Side-chain substitutions in a nanobody directed at a Ruegeria pomeroyi methyltransferase type 12 domain-containing protein

The starting design is a 113-residue nanobody, modelled against a methyltransferase type 12 domain-containing protein from Ruegeria pomeroyi. Nothing here is measured in an assay; all structures and all effects on binding are model predictions.

Target sequence: MSETRDCPVLRGYAAAAEALYAVWEGLSSEAVLAPVLADLPAEPGRCLDLGAGSGRDAAWLSGRAHRVWAAEPVAEFRAAGRRLHAAAAITWVDDSLPDLARVRALGLRFDLILAIGVFHHLTPTAQQQGLSAALALLSARGRMILSLRHGPTPPTRPGHPVDTDALVATALEQGVQVRRLIRDHPSLLPDNRAAGVRRDWLCLSRE

Starting nanobody sequence: DVQLVESGGGLVQPGGSLRLSCAASESISSILLLAWYRQGPGEQRELVAVILSSGKAQYADSVKGRFTISRDNAKNMVYLLMSNLRPEDTAVYYCNRLYYEPWGQGTQVTVSS

Co-folded model of the target and the binder:
Amino acid sequence: MSETRDCPVLRGYAAAAEALYAVWEGLSSEAVLAPVLADLPAEPGRCLDLGAGSGRDAAWLSGRAHRVWAAEPVAEFRAAGRRLHAAAAITWVDDSLPDLARVRALGLRFDLILAIGVFHHLTPTAQQQGLSAALALLSARGRMILSLRHGPTPPTRPGHPVDTDALVATALEQGVQVRRLIRDHPSLLPDNRAAGVRRDWLCLSRE
Amino acid sequence: DVQLVESGGGLVQPGGSLRLSCAASESISSILLLAWYRQGPGEQRELVAVILSSGKAQYADSVKGRFTISRDNAKNMVYLLMSNLRPEDTAVYYCNRLYYEPWGQGTQVTVSS
Repeated sequence: MSETRDCPVLRGYAAAAEALYAVWEGLSSEAVLAPVLADLPAEPGRCLDLGAGSGRDAAWLSGRAHRVWAAEPVAEFRAAGRRLHAAAAITWVDDSLPDLARVRALGLRFDLILAIGVFHHLTPTAQQQGLSAALALLSARGRMILSLRHGPTPPTRPGHPVDTDALVATALEQGVQVRRLIRDHPSLLPDNRAAGVRRDWLCLSRE
Repeated sequence: DVQLVESGGGLVQPGGSLRLSCAASESISSILLLAWYRQGPGEQRELVAVILSSGKAQYADSVKGRFTISRDNAKNMVYLLMSNLRPEDTAVYYCNRLYYEPWGQGTQVTVSS
């Protein structure tokens, strides 16, 4: 069992689940992914959404003809996602970073992997392990897109510092290229922006 | 804020060699990722090479086998050794931390007979 499955972060998410996904579902994937829309694959393929939450982005990708797997360890989010996006073709997996044991057991490679606002809940060691595990799941022309949160987190859902340069270095050591890096992008949500939450957008590619 | 100042550009014939230098205002030993970029006339700035603190480097396909990035942490220097230069290598070359702002003035490299 991975360290993240037993940590207070998952309990905090579960305790606030309805309030959280009400906010997330109020945002469009186009608005959230705006900084990196050009980095999405041009053609339909297999997509993996790590920490998919209530499935907003997974459903959006499904609507764009992708085959989508949504890895989400919080049962309340998976249940909400199945209800809210019942028409979307999403395969839900009870799995989490850093190990991705159940996703790895599928024997699949992905043309797109998303990790939007997830890595800051991992310890620095788990961030490294999780990145390496995800990169190993990329297809030959696969891309990984990360949103890396910097700034304060609620005490009930604690975060860790994210060292974007350390993650980039790990990807480069493994022969994965940096396609795009946008630093210190403002948060879309006003309260987060006022609190000083900033995001790096990192797009990685095997090609 | 570390400042990075490029130098060593100039006019060179096709097939020639040139070494660009990048002087940092502060220690670079803790900087994991340093890079050279270039911007040709009317083109977007492109990543040419990146070097990790470990010394491992990655190169754009257009320059692999011809260019070598290196770093000297003791002297706070980053270098780009360019060999077998071609007219299409003509550009302003920039040194920076990977995808950081602001950019320096750069150094002009012109490959022409």

Residues are numbered sequentially along each chain, not by an antibody scheme. The nanobody sits across a target helix and the neighbouring strand. In its CDR1, L32 and L33 cover the part of that helix from D165 to A169. In CDR2, V50, L52 and Q58 meet the target's L172, while S54 and K56 make polar contacts with its E173. In CDR3, R97 forms a salt bridge with the target's D165, Y99 lies against its strand residues V178 and L181, and L98, Y99 and Y100 hydrogen-bond to its R183.

Every substitution is made in the nanobody. Each candidate is built from, and compared with, the best design so far, called the reference, which is initially the starting design.

1. Upon substitution of K to H at position 56, in CDR2, the complex is predicted to form about as readily. The lysine makes a salt bridge with the target's E173 and a hydrogen bond to its backbone; the histidine instead rests against L172 and E173 and bonds to the L172 backbone. Elsewhere, the nanobody's S54 and R97 lose their polar links to the target. The new ring contact may offset these losses, and the reference is unchanged.

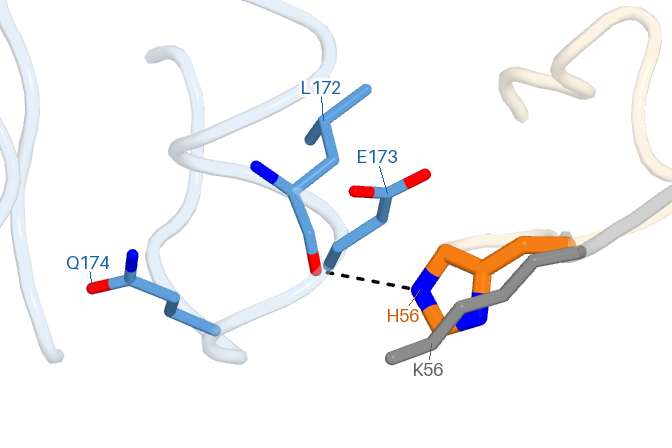
K to H at position 56 near the target's L172, E173 and Q174, with the old side chain gray, the new one orange and target residues blue. Here and below, any dashes link polar atoms that lie close in one sampled model; the discussion ignores those that don't recur across predictions.

2. With V to F at position 50, in CDR2, the variant's predicted affinity decreases sharply. The valine lies against the target's L172, whereas with phenylalanine the model cannot place the nanobody reliably. A ring may be too bulky here, although no dependable contacts are available to show this. Valine stays.

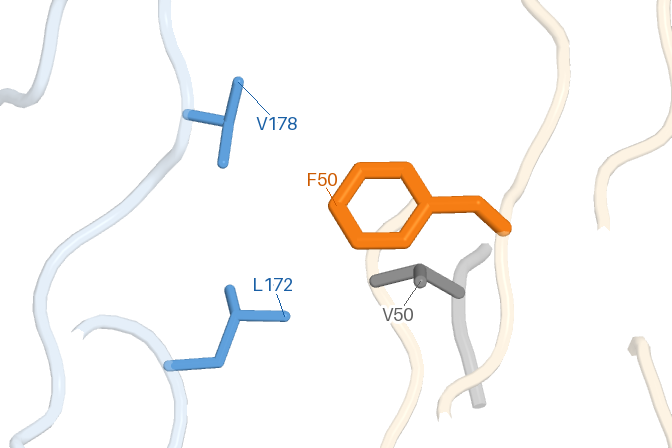
V to F at position 50, with the target's L172 and V178.

3. It would seem that K to F at position 56 leaves predicted affinity higher. The phenylalanine gives up the lysine's polar bonds to the target's E173 and lies across both L172 and E173. As with histidine, S54 and R97 of the nanobody lose their polar links. Covering this part of the helix with a fully nonpolar ring appears to be worth more than an exposed salt bridge. This candidate becomes the reference.

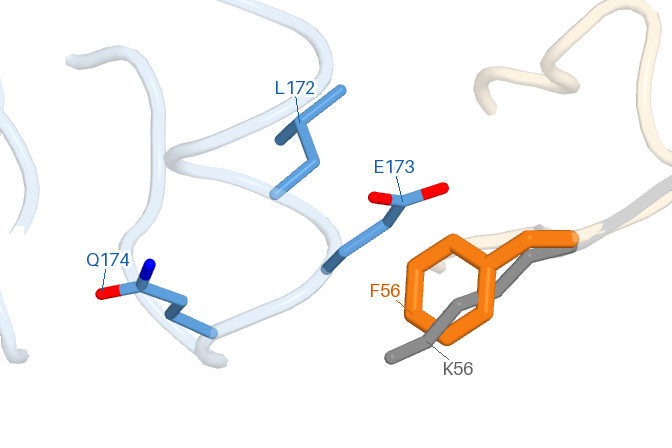
K to F at position 56, with the target's L172, E173 and Q174.

4. For S to E at position 54, in CDR2, computed binding goes down. The serine only grazes the target's E173, and the glutamate finds no lasting partner; the nanobody's L32 also leaves the target's A166. Repulsion between the two glutamates is a plausible cause, and the substitution is dropped.

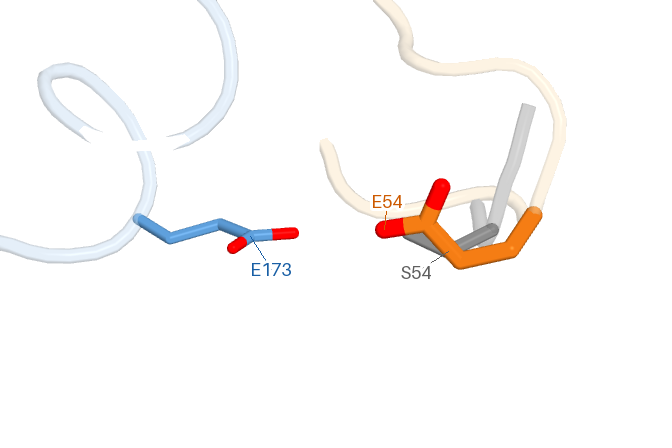
S to E at position 54, with the target's E173.

5. The model's reading of F to S at position 56 together with Y to W at position 99, in CDR3, is a probable large loss in affinity. The serine abandons the target's L172 and E173. The tryptophan still meets L181, but lacks the tyrosine's contact with V178 and its backbone hydrogen bond to R183, while the nanobody's Y100 switches its hydrogen bond from R183 to D165. Both ends of the interface change, so the loss cannot be assigned to either substitution. Neither is kept.

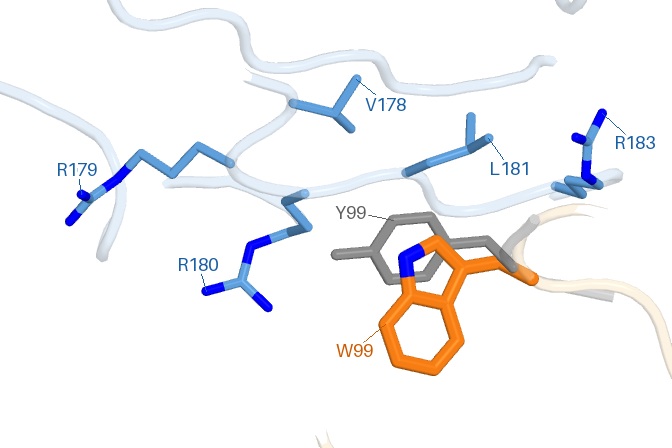
Y to W at position 99, with the target's V178, L181 and R183.

6. Upon substitution of Y to L at position 99, the complex is predicted to form far less readily. The leucine preserves the backbone bond to the target's R183 and the contact with L181, but does not reach V178, and the nanobody's Y100 loses its hydrogen bond to R183. Hydrophobicity alone seems insufficient on this strand, where the length and flat shape of tyrosine may matter. Tyrosine stays.

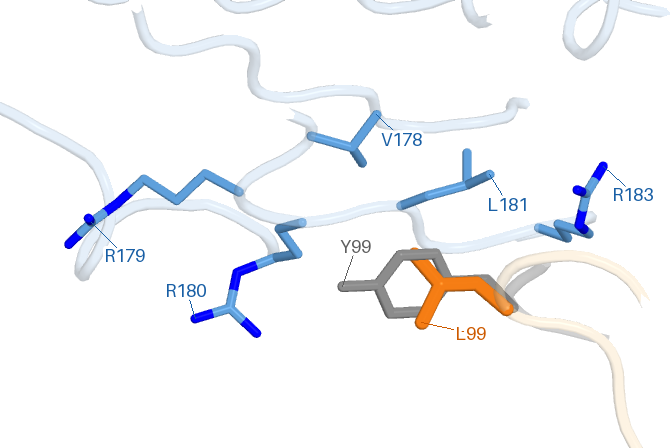
Y to L at position 99, with the target's V178, L181 and R183.

7. With Q to Y at position 58, in CDR2, the variant's predicted affinity decreases. The glutamine brushes the target's L172 and the stretch from G175 to Q177, whereas the tyrosine settles against L172 alone. A flexible amide may suit the exposed backbone of this loop better than a rigid ring does. The reference stands.

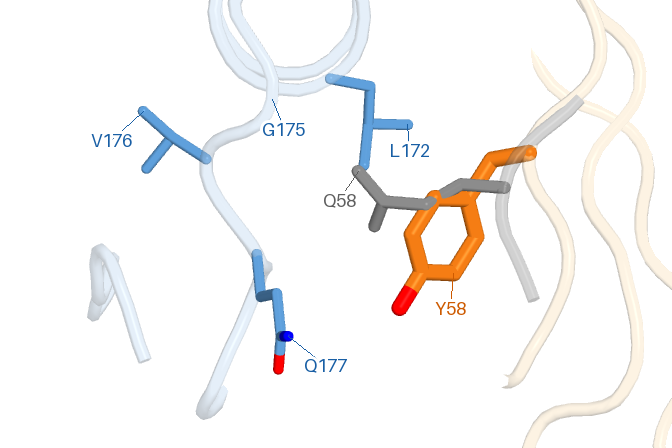
Q to Y at position 58, with the target's L172, G175, V176 and Q177.

8. It would seem that A to T at position 57, in CDR2, leaves predicted affinity higher. Neither residue makes a persistent contact with the target, but the adjacent Q58 now lies against the target's Q177, and the nanobody's Y100 gains a hydrogen bond to D165. The effect is presumably indirect: β-branched threonine favours an extended backbone and may steady its neighbours. The substitution is carried forward.

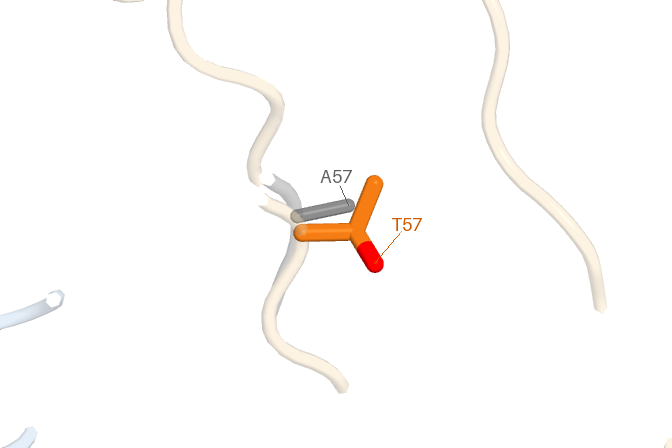
A to T at position 57, with no target residue near enough to be drawn.

9. For R to Q at position 97, in CDR3, computed binding goes down. The arginine by now only skims the target's D165, and the glutamine has no regular contact. The nanobody's S54 regains its bond to E173, but its L32, V50 and Q58 lose their hold on A169, L172 and the V176 backbone, respectively. A positive charge near D165 may help seat the nanobody even without a firm salt bridge, and arginine is retained.

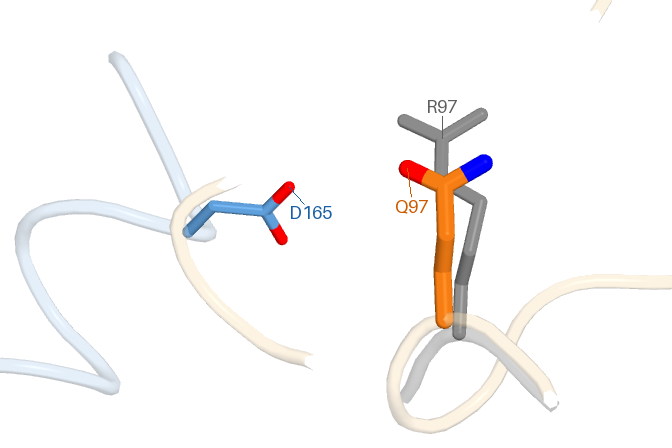
R to Q at position 97, with the target's D165.

10. The model's reading of Y to H at position 100, in CDR3, is a probable loss in affinity. The tyrosine hydrogen-bonds to both D165 and R183 of the target. Histidine keeps the bond and the close contact with R183 but misses D165, perhaps because it is too short to span the two. It is not adopted.

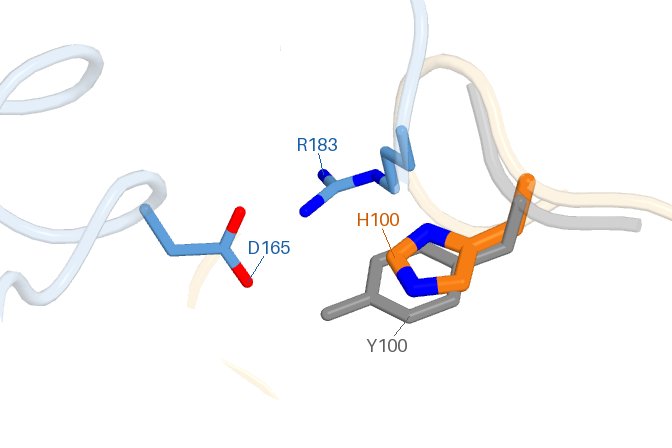
Y to H at position 100, with the target's D165 and R183.

11. Upon substitution of Y to R at position 100, the complex is predicted to form more readily. The arginine replaces the tyrosine's hydrogen bond to the target's D165 with a salt bridge and still lies along R183, though without a hydrogen bond. The nanobody's L98 also reaches D165, while its L33 leaves A169. Pairing with the aspartate apparently outweighs the closeness of two positive charges, and this candidate becomes the reference.

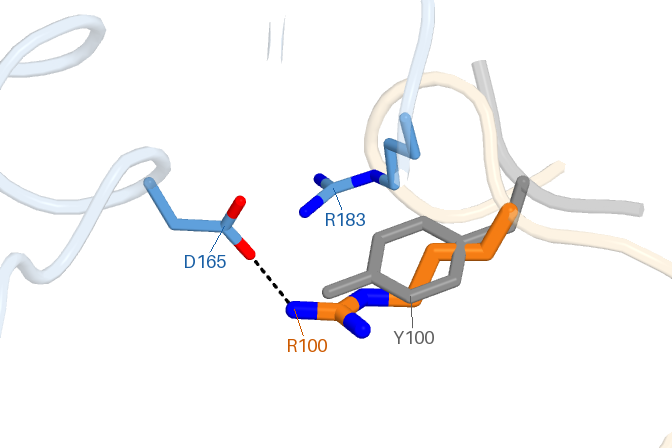
Y to R at position 100, with the target's D165 and R183.

12. With L to I at position 52, in CDR2, the variant's predicted affinity decreases markedly. Both isomers meet the target's A169 and E173, and the nanobody's L33, S54 and Q58 even gain contacts. Its L98, however, comes away from the target's D165, V168 and L181. Branching nearer the backbone may shift the nanobody at the expense of CDR3, though the local contacts do not explain so large a loss. Leucine stays.

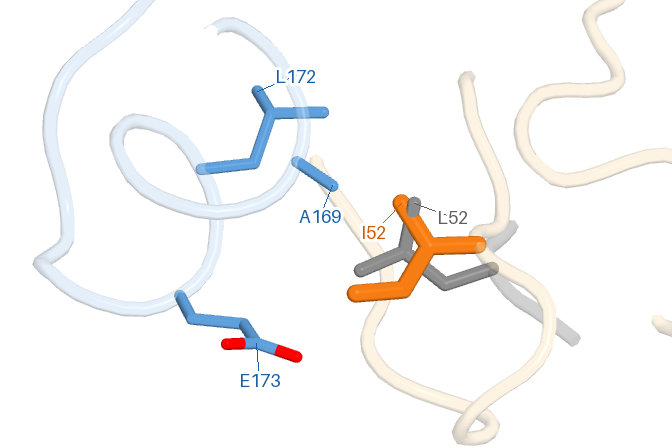
L to I at position 52, with the target's A169, L172 and E173.

13. It would seem that S to A at position 29, in CDR1, combined with L to F at position 98, in CDR3, leaves predicted affinity higher. Position 29 does not engage the target with either residue. The phenylalanine gives up the target's D165 but keeps V168, L181 and the backbone bond to R183, and extends to V178. The nanobody's L33 and Y99 also pick up A169 and V178, respectively. A ring plausibly fills the hydrophobic patch between helix and strand better, but neither substitution is tested alone. Both enter the reference.

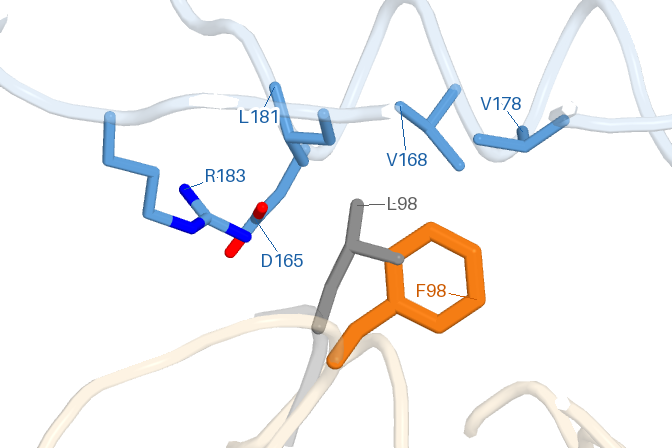
L to F at position 98, with the target's D165, V168, V178, L181 and R183.

14. For F to Y at position 98, computed binding goes down. The tyrosine meets the same target residues as the phenylalanine, but the nanobody's Y99 loses V178 and its Q58 loses the V176 backbone, despite added contacts from L32 and S54. The hydroxyl gains no bond to the target and is probably costly to bury among V168, V178 and L181. Phenylalanine is retained.

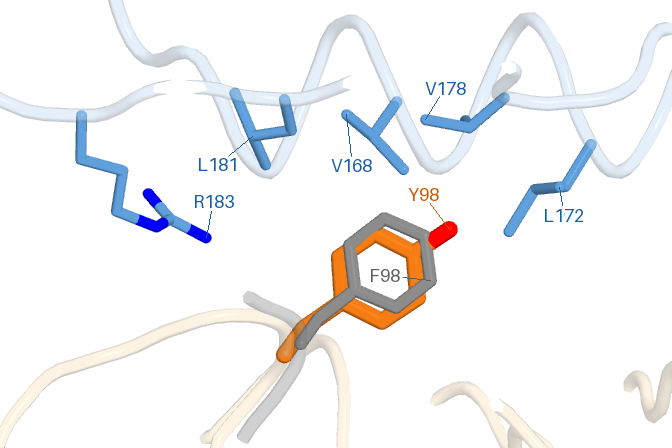
F to Y at position 98, with the target's V168, V178, L181 and R183.

15. The model's reading of S to F at position 54 together with Y to G at position 99 is a probable large loss in affinity. The phenylalanine rests against the target's E173, which the serine only grazes. The glycine forfeits V178, L181 and the backbone bond to R183. Removal of the tyrosine is the likelier cause, given the result with leucine there, but the pair cannot be separated. Both are discarded.

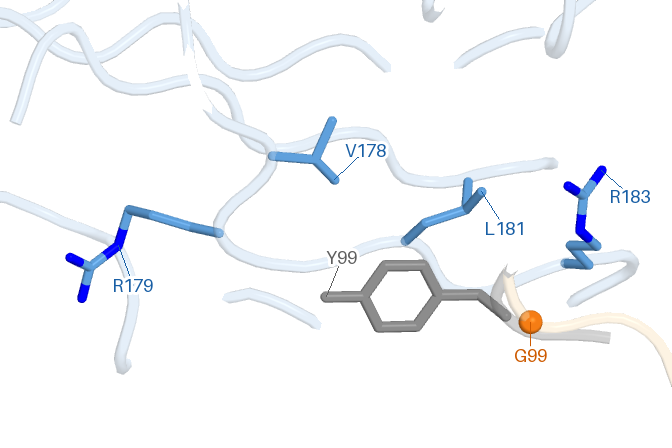
Y to G at position 99, with the target's V178, L181 and R183.

16. Upon substitution of L to A at position 52, the complex is predicted to form less readily. The leucine covers the target's A169 and E173, whereas alanine scarcely reaches the helix. The nanobody's L32 slips from A169 to A166, its V50 leaves L172, and its Q58 moves its bond from the V176 backbone to that of V178. Together with the isoleucine result, this suggests that both the size and the shape of leucine matter. The reference stands.

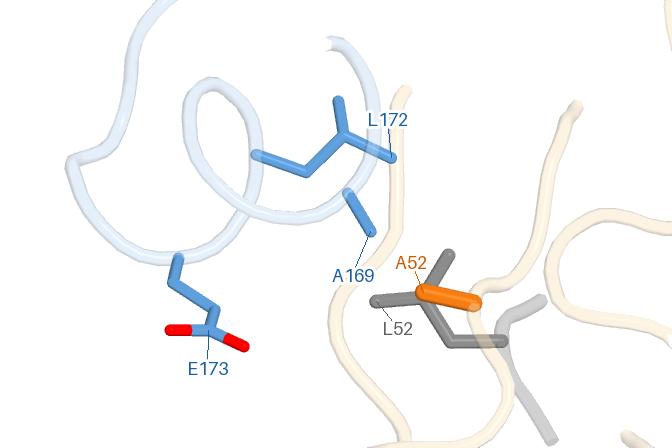
L to A at position 52, with the target's A169, L172 and E173.

17. With V to F at position 50, now on the current reference, the variant's predicted affinity decreases sharply. This time the nanobody can be placed, and the ring meets the target's L172 as valine does. However, the nanobody's Q58 loses the V176 backbone and its Y99 loses V178, consistent with an oversized side chain wedging the surfaces apart. Valine stays.

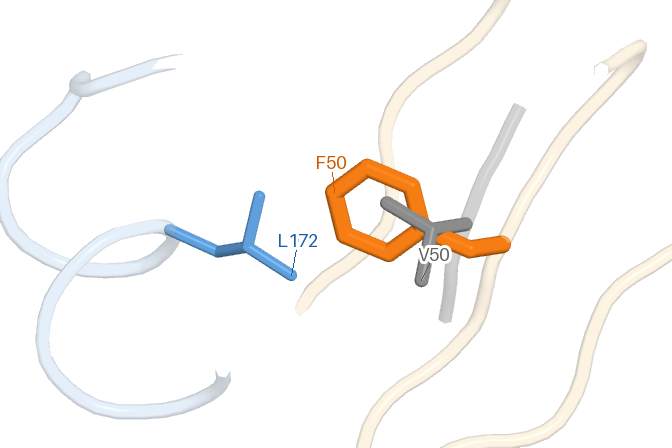
V to F at position 50, with the target's L172.

18. It would seem that R to F at position 100 leaves predicted affinity much lower. The phenylalanine still lies along the target's R183 and removes the like-charge pairing, but it cannot form the salt bridge with D165. The predicted preference for arginine over tyrosine, and tyrosine over histidine, fits the same inference: this position needs a polar link to D165. Arginine is retained.

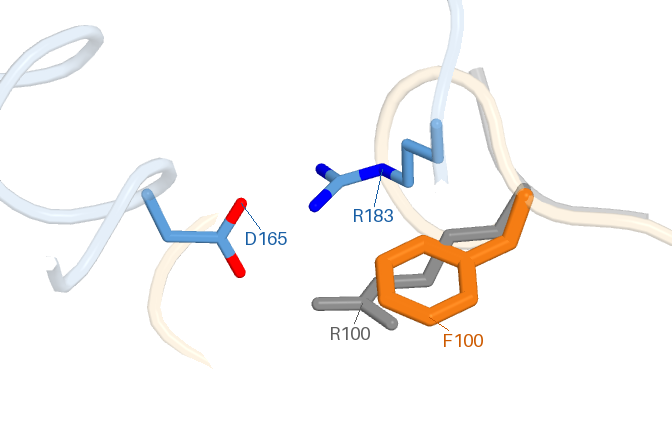
R to F at position 100, with the target's D165 and R183.

The best design overall is candidate 13, which carries S to A at position 29, K to F at position 56, A to T at position 57, L to F at position 98 and Y to R at position 100. It is predicted to bind far better than the starting design, and its interface is modelled with confidence.

Final nanobody sequence: DVQLVESGGGLVQPGGSLRLSCAASESIASILLLAWYRQGPGEQRELVAVILSSGFTQYADSVKGRFTISRDNAKNMVYLLMSNLRPEDTAVYYCNRFYREPWGQGTQVTVSS

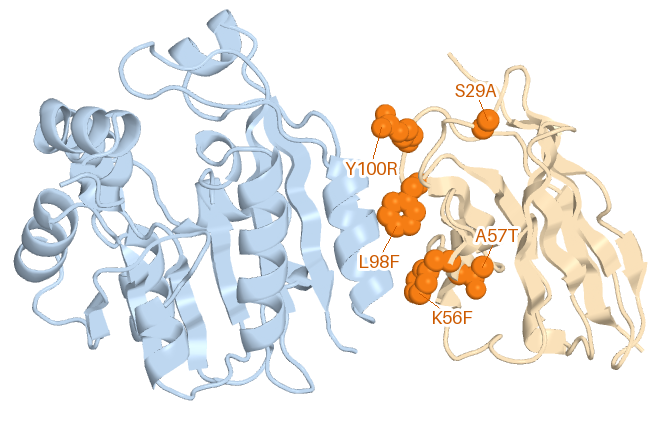
The final complex, with the target pale blue, the nanobody pale orange and the side chains that differ from the start as orange spheres.

The predictions favour a binder that covers the target's helix and strand with closely fitted, mostly nonpolar side chains. Along the helix, the nanobody's L32 and L33 cover the region from D165 to A169, while its CDR2 needs a compact valine at 50 against L172, leucine at 52 over A169 and E173, and a nonpolar ring at 56 across L172 and E173. At the strand, phenylalanine at 98 and tyrosine at 99 share the target's V178 and L181, and both bond to R183 through their backbones. The favoured polar residues are arginines at 100 and 97, toward the target's D165, and glutamine at 58, toward its V176 backbone; threonine at 57 appears to help indirectly. The predictions disfavour a bulky ring at 50 or 58, a shorter or β-branched residue at 52, an acid at 54, a hydroxyl on the ring at 98, replacement of the tyrosine at 99, and any residue at 100 that fails to engage D165.